Interviewer: A lone tryptophan stands out in this largely helical site on a conjugal transfer protein from Enterobacterales.

The target sequence is: MIDLPPLRPSEINHLNSVNNCIYLAANHYQVEPDILKSIVLTEGTKIGQQVRNTNNSVDMSVMGINTIHLPELSKYNIDKDILLSNPCLNVMIGAWLLKSHLSKVDIRDPKAYWRAIGNYNSKTPKFNLKYQQLIWNNLRRVRAGYVQTTYSITENTKR

The starting design, a 63-residue minibinder, is: MKDFLFSENGFNDKSIKRFIDEAIEILEKTGSYDEEQLKKLRKYRKKKLNSFKDYQEIFKILQ

This is the structural model for those sequences.
């Protein structure tokens, strides 16, 4: 599908910077690596970046891990500093959180599967549905962009 | 779902080395690595490993 904008060079570079961590996390938690890539693009947070929400919570780093998760994570010695400073751990925790939502549903039911993906962002129906749409659009961009990036790399090498 | 990051059983030498082996396998499958990353992972695997700090160091090598 080429009716979506291709991935920007900055988006490609960002995904590449955590590519090994994405595939390791996807393999370890048995989630789709392209879904993780779509979450990274949808969150849009750079390594170490903090983004404040209207309720004063903060989304942290690559996978946009929200500070609401810090009480649970602190039981395992994972604090804000490590989530901001260790992008591979951040991706691993994001994949774990995604898996925790997916494990509560029958993933063979597409509606339940996508609702669980939306729960990564919010259980509130309006925000959940919006997140599903964002993830779906970026998933299509990732899959189309991967093919385009492969051809672009080959063409640039010949130049 | 077993999660090695949040399990006491994940902080022993065998479990951490198994995770290093998973990481090496992923690097080789993706092809997105340099020889220094693999060298560091293999060298780190030779140590006696027993803590969350060891996972943090493995993650730094993968970056």
């Amino acid at each position: 599908m080429i009716d979506l904008p291709p991935l920007r060079p900055s988006e490609i570079n960002h995904l590449n910077s955590v590519n090994n961590c994405i595939y390791l996390a996807a393999n370890h938690y048995q989630v789709e690596p392209d879904i993780l890539k779509s979450i990274v693009l949808t969150e849009g947070t750079k390594i170490g970046q903090q983004v404040r929400n209207t309720n004063n919570s903060v989304d942290m780093s690559v996978m946009g891990i929200n500070t609401i998760h810090l009480p649970e994570l602190s039981k395992y010695n994972i604090d804000k500093d490590i989530l901001l400073s260790n992008p591979c751990l951040n991706v691993m925790i994001g994949a774990w959180l995604l898996k925790s939502h997916l494990s509560k549903v029958d993933i063979r039911d597409p509606k339940a599967y996508w609702r669980a993906i939306g729960n990564y962002n919010s259980k509130t129906p309006k925000f959940n549905l919006k997140y599903q749409q964002l993830i779906w659009n970026n998933l299509r961009r990732v899959r189309a962009g991967y093919v385009q990036t492969t051809y672009s790399i080959t063409e640039n090498t010949k130049r | 779902m077993k999660d090695f990051l949040f399990s006491e059983n994940g902080f022993n030498d065998k479990s951490i080395k198994r995770f290093i082996d998973e990481a090496i396998e992923i690097l080789e499958k993706t092809g997105s690595y340099d020889e220094e990353q693999l060298k560091k992972l293999r060298k780190y695997r030779k140590k006696k490993l027993n803590s969350f700090k060891d996972y943090q160091e493995i993650f730094k090598i993968l970056q």

Where do they meet?

Designer: All the structures and binding effects we discuss are computed predictions, with no laboratory measurement behind them. The binder's opening loop lies by that tryptophan, the target's Trp96. Its first helix crosses target Asn20, Tyr23, Leu24, Asn27 and His28, and its third covers target Ile78, Ile82, Cys88, Leu89 and Met92.

Interviewer: Following Q37N, how does the binder compare with the starting design?

Designer: It is predicted to bind far worse. Gln37, in the binder's second helix, only grazes target Asn20, and the shorter asparagine holds no lasting contact. Binder Ser32 loses its backbone hydrogen bond to Asn20, which may matter, though binder Leu5 gains one to target Tyr29.

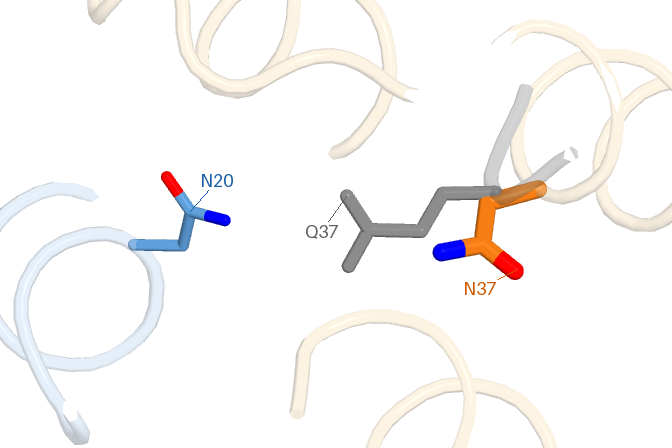
Q37N beside target Asn20, with the old side chain in gray, the new one in orange and the target in blue. Only one of the repeated predictions is pictured each time, with dashes for its possible hydrogen bonds; the text counts only contacts that most of the models share.

Interviewer: So if I introduce L27R+Q63E, does binding go down?

Designer: Yes, predicted binding drops sharply. In the binder, first-helix Leu27 rests against target Asn20 and terminal Gln63 against target Pro87. Their charged replacements hardly reach the target, and the Ser32 bond goes again. Either change could be responsible.

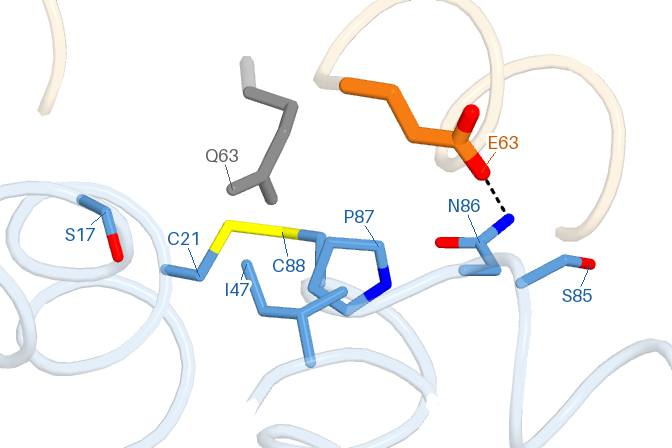
Q63E with target Ser85, Asn86 and Pro87.

Interviewer: Does the binder bind better with I26L+F52W?

Designer: No, far worse in the prediction. Leu26, in the binder's first helix, keeps target Tyr23 and Leu24 but loses Asn27. Trp52, in its third, adds target Leu89 to Ile78 and Ile82, while binder Phe6 leaves Ile78. The larger ring may displace its neighbour, but the two changes aren't separated.

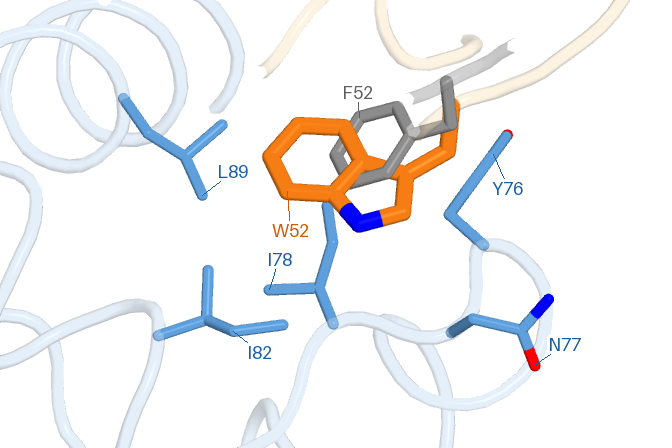
F52W with target Ile78, Ile82 and Leu89.

Interviewer: True or false: L27E+Q56H would cost some binding.

Designer: True, the predicted loss is large. The changes replace the binder side chains lying against target Asn20 and, from the third helix, Ile82. The variant can't be placed reliably on the target, so there are no new contacts to interpret.

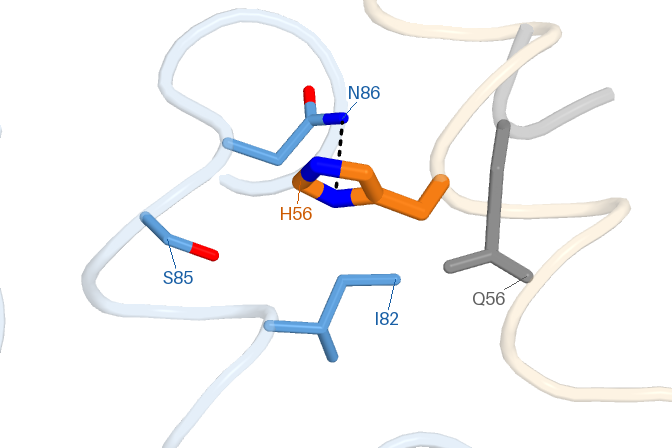
Q56H with target Ile82, Ser85 and Asn86.

Interviewer: How does Q37R+F59Y compare with the running best?

Designer: It is expected to bind far worse, again with no dependable placement. Binder Phe59, in the third helix, sits among target Cys88, Leu89 and Met92. A hydroxyl could be costly to bury in that nonpolar patch, though Arg37 may share the blame.

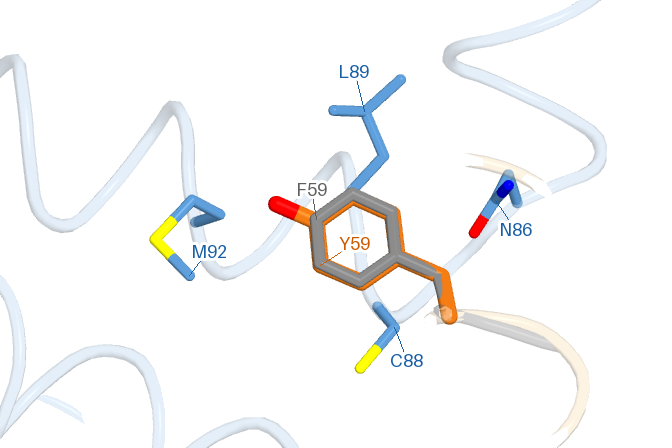
F59Y with target Cys88, Leu89 and Met92.

Interviewer: If I introduce F52L, does binding go down?

Designer: No, predicted binding goes up, and this becomes the running best. Binder Leu52 keeps target Ile78 and trades Ile82 for Asn77, while the backbone of binder Leu5 gains a hydrogen bond to target Tyr29. A smaller hydrophobic side chain may fit better against this target loop.

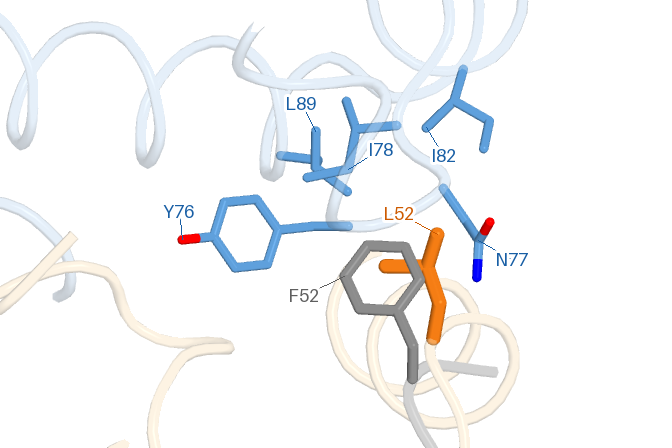
F52L with target Asn77, Ile78 and Ile82.

Interviewer: Does that design bind better with F4Y+F6K?

Designer: No, it is predicted to be far worse, and its position is uncertain. In the running best's opening loop, Phe4 nestles among target Leu73, Tyr76, Ile78, Ile93 and Trp96, and Phe6 meets Ile78. Adding a hydroxyl and a charge probably suits that oily surface poorly.

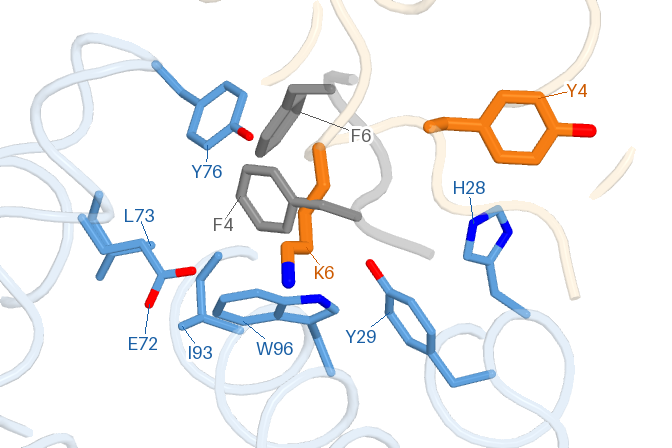
F4Y+F6K laid onto the earlier design's pose, with target Leu73, Tyr76, Ile93 and Trp96.

Interviewer: True or false: I26R would weaken binding.

Designer: True, and by a wide predicted margin. Binder Arg26 still reaches target Tyr23 and Leu24 but loses Asn27. Nearby, binder Glu22 loses its contact with Leu24 and its bond to the backbone of target His28. A long, charged side chain seems to unsettle a spot that compact isoleucine fits.

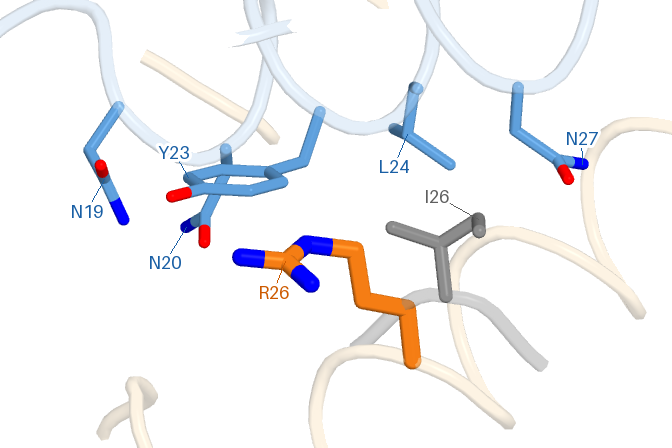
I26R with target Tyr23, Leu24 and Asn27.

Interviewer: Following L27S+F59Q, how does the binder compare?

Designer: Its computed binding is far worse. Binder Ser27 lets go of target Asn20, and Gln59 keeps Cys88 but loses Leu89 and Met92. The binder shifts, with its Phe4 leaving target Tyr76, Ile78 and Trp96. Losing hydrophobic bulk at either position could loosen its seating.

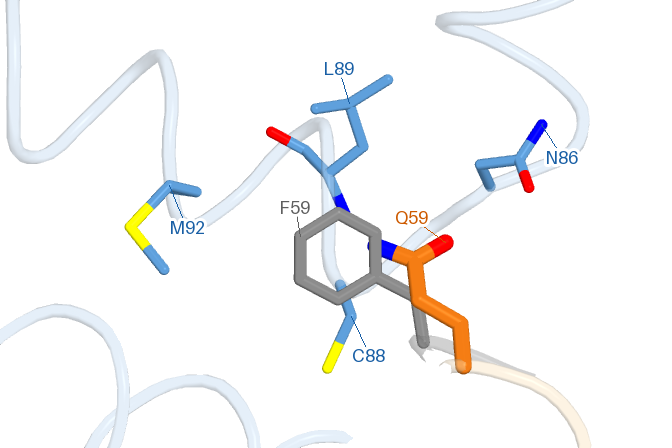
F59Q with target Cys88, Leu89 and Met92.

Interviewer: So with S32N+L62V, does binding go down?

Designer: No, it rises in the prediction, and both changes join F52L in the running best. Binder Asn32, in a loop, keeps the backbone hydrogen bond to target Asn20 and adds a side-chain bond and close packing there. Amides pair well because each can donate and accept. Val62, in the binder's third helix, retains leucine's backbone bond to Asn20 and contact with target Cys88, and also fits against Asn20 and Leu24.

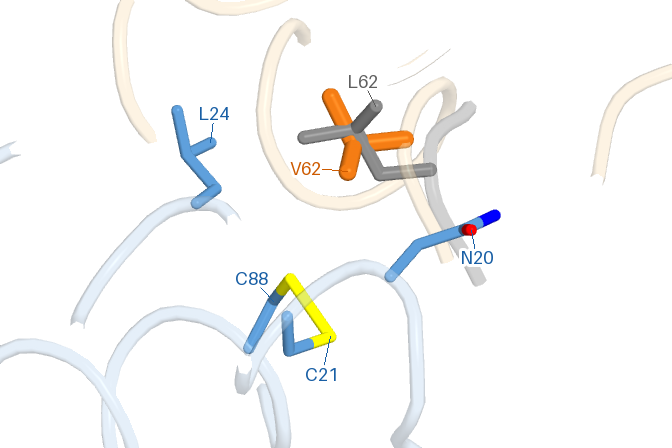
L62V with target Asn20, Leu24 and Cys88.

Interviewer: Is binding better with F19L+K60R?

Designer: No, it is predicted to be about the same, so neither is kept. Phe19, in the binder's first helix, touches target Leu24, His28 and Met92, whereas leucine reaches only Leu24. Binder position 60, in the third helix, just skims target Asn86 with either side chain.

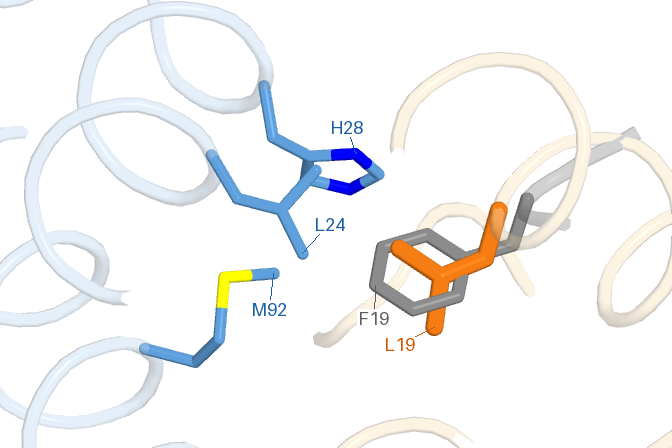
F19L with target Leu24, His28 and Met92.

Interviewer: True or false: E22V would cost some binding.

Designer: True, a great deal of predicted binding is lost. Glu22, in the binder's first helix, hydrogen-bonds to target Asn27 and to both the side chain and backbone of His28. Valine's side chain can't make those bonds and keeps only the contact with target Leu24, which likely explains the loss.

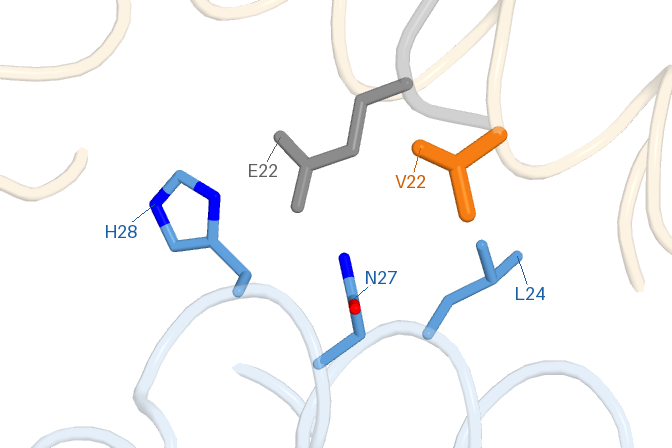
E22V with target Leu24, Asn27 and His28.

Interviewer: How does E22V+L52F compare with the running best?

Designer: It is predicted to bind worse. Binder Val22 again lacks the hydrogen bonds, and Phe52 keeps target Ile78 while exchanging Asn77 for Leu89. The drop is milder than with E22V alone, although leucine was the better residue at 52 earlier. The contacts don't clearly explain that.

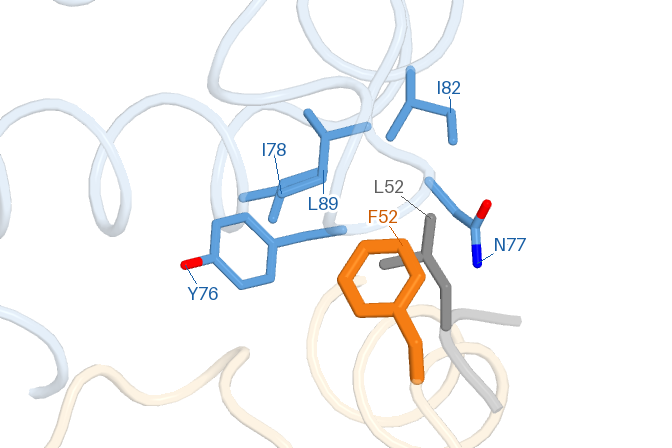
L52F with target Asn77, Ile78 and Leu89.

Interviewer: If I introduce S7N+V62L, does binding go down?

Designer: Yes, modelled binding drops. Binder Leu62 keeps its backbone bond but no longer presses against target Asn20 and Leu24, and binder Gln63 loses target Ser17 and Cys21. In the opening loop, Asn7 gives up only a faint touch on target Tyr76. That points toward position 62 without isolating it.

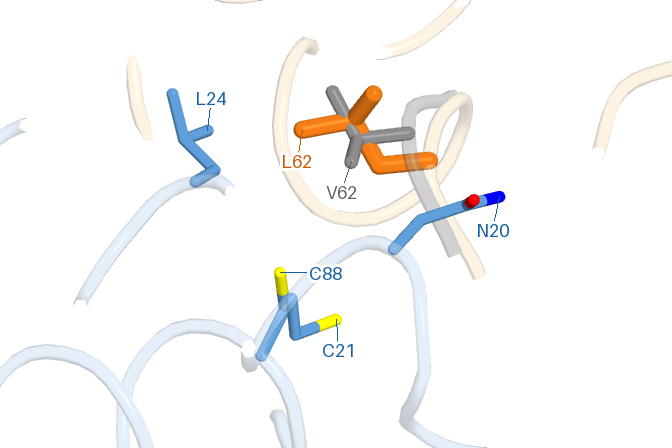
V62L with target Asn20, Cys21, Leu24 and Cys88.

Interviewer: Does the binder do better with V62A?

Designer: No, its expected binding is far worse. Binder Ala62 scarcely reaches target Asn20 and Leu24, and loses both the backbone bond and the Cys88 contact. With the previous round, this suggests a space that alanine underfills and valine fits more neatly than leucine.

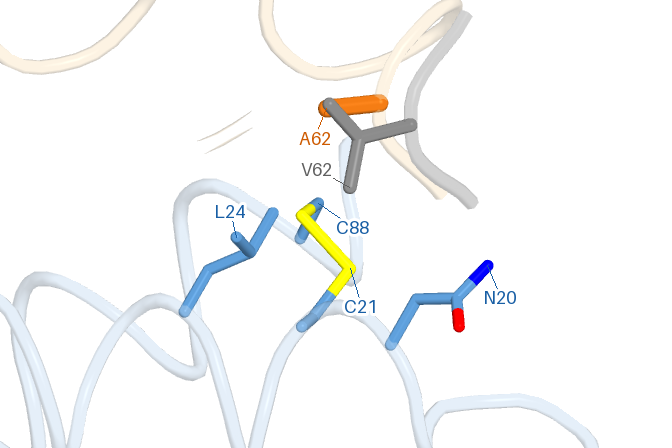
V62A with target Asn20, Leu24 and Cys88.

Interviewer: True or false: F19L+Q56V would cost some binding.

Designer: False; predicted binding is about level, and the running best stands. Binder Leu19 again keeps only target Leu24. Val56 has little contact with target Ile82 and lacks glutamine's backbone bond to Asn86. Binder Leu5 newly meets target Tyr76, Ile93 and Trp96, which may compensate.

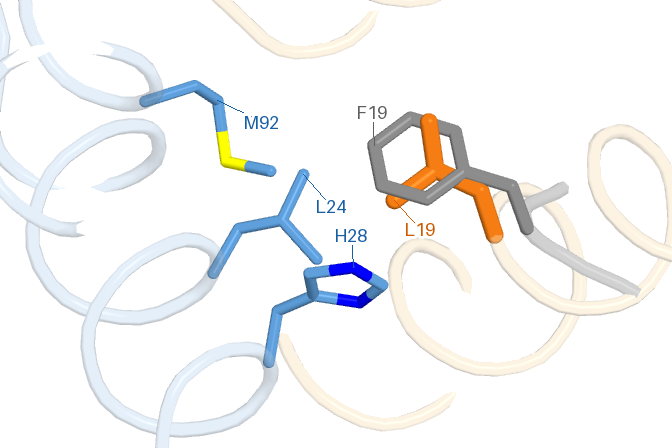
F19L near target Leu24, His28 and Met92.

Interviewer: Following D3F+E22Y, where does the binder stand?

Designer: It is predicted to bind far worse. In the binder's opening loop, Asp3 hardly engages, while Phe3 lies against target Tyr29, Tyr76, Ile93 and Trp96. But binder Tyr22 replaces glutamate's hydrogen-bond network with a bond to the backbone of target Asn27, and binder Asn32 loses its side-chain bond to Asn20. The added packing apparently can't make up for that.

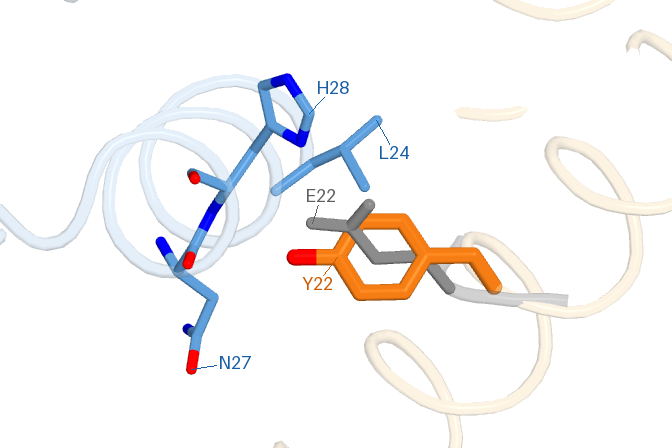
E22Y with target Leu24, Asn27 and His28.

Interviewer: So if I introduce I26V+Q56L, does binding go down?

Designer: No, predicted binding goes up, and both enter the running best. Binder Val26 preserves isoleucine's contacts with target Tyr23, Leu24 and Asn27. Binder Leu56 gives up the backbone bond to target Asn86 but lies against Ile82, Asn86 and Leu89. That broader packing is a plausible cause, though neither change appears alone.

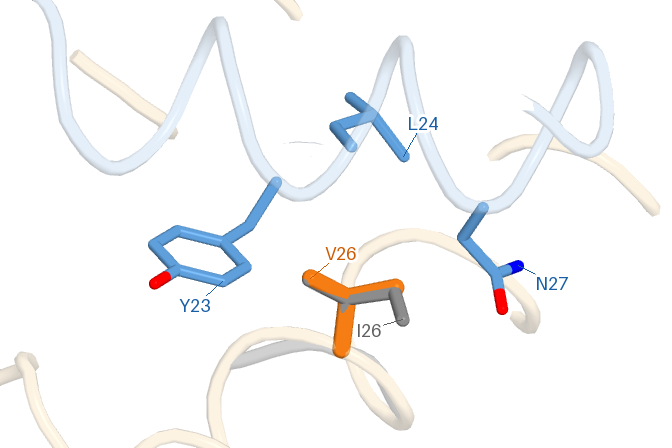
I26V, with the old binder laid onto the new pose, beside target Tyr23, Leu24 and Asn27.

Interviewer: Does it bind better with K2S+D3L?

Designer: No, about the same by prediction, so these aren't kept. In the binder's opening loop, Ser2 loses lysine's contact with target His28. Leu3 reaches target Trp96, where aspartate only brushed Tyr29, but binder Phe4 leaves Trp96 and Tyr76. The gains and losses may cancel.

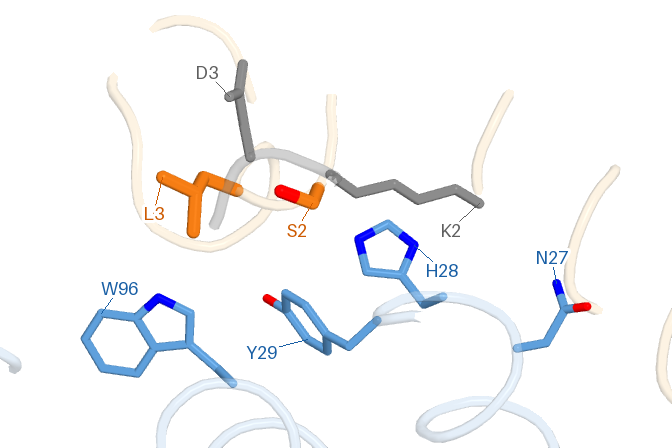
K2S+D3L with target His28, Tyr29 and Trp96.

Interviewer: Which design is best overall?

Designer: The one carrying I26V+S32N+F52L+Q56L+L62V. It is predicted to bind far better than the start, and its interface is modelled with confidence.

Its sequence is: MKDFLFSENGFNDKSIKRFIDEAIEVLEKTGNYDEEQLKKLRKYRKKKLNSLKDYLEIFKIVQ

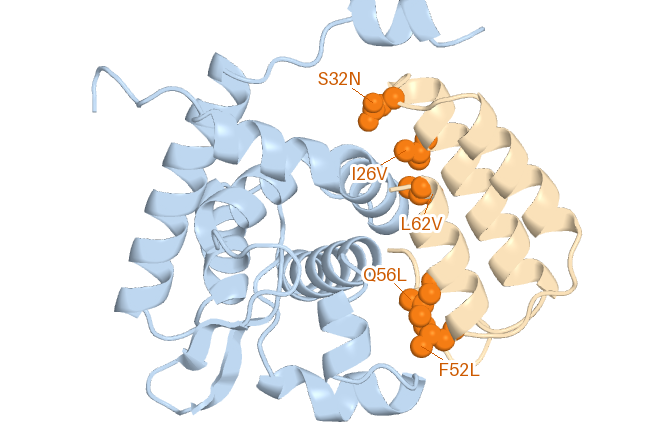
The whole final complex, with the target pale blue, the binder pale orange and side chains that differ from the start as orange spheres.

Interviewer: What does this target want from a binder?

Designer: The predictions favor hydrogen bonds at specific points around well-fitted hydrophobic packing. Binder Glu22 supplies the bonds to target Asn27 and His28, while binder Asn32 and the backbone of Val62 engage target Asn20. Beside target Leu24, they favor compact side chains that branch close to the backbone: valine at binder position 62, and valine or isoleucine at 26. Leucines at binder positions 52 and 56 suit the surface around target Ile78, Ile82 and Leu89.

They also favor keeping binder Phe59 against target Cys88, Leu89 and Met92, binder Phe4 and Phe6 on the patch around target Tyr76, and binder Leu27 by Asn20, although that evidence comes from paired changes. Binder positions 2, 3, 19 and 60 look more tolerant.

The things to avoid in the binder, on these predictions, are polar or charged replacements for those hydrophobic anchors, arginine at 26, alanine at 62, and trading away Glu22's bonds for more packing. Even Gln37 is worth keeping: it has little direct contact, yet shortening it carries a large predicted cost.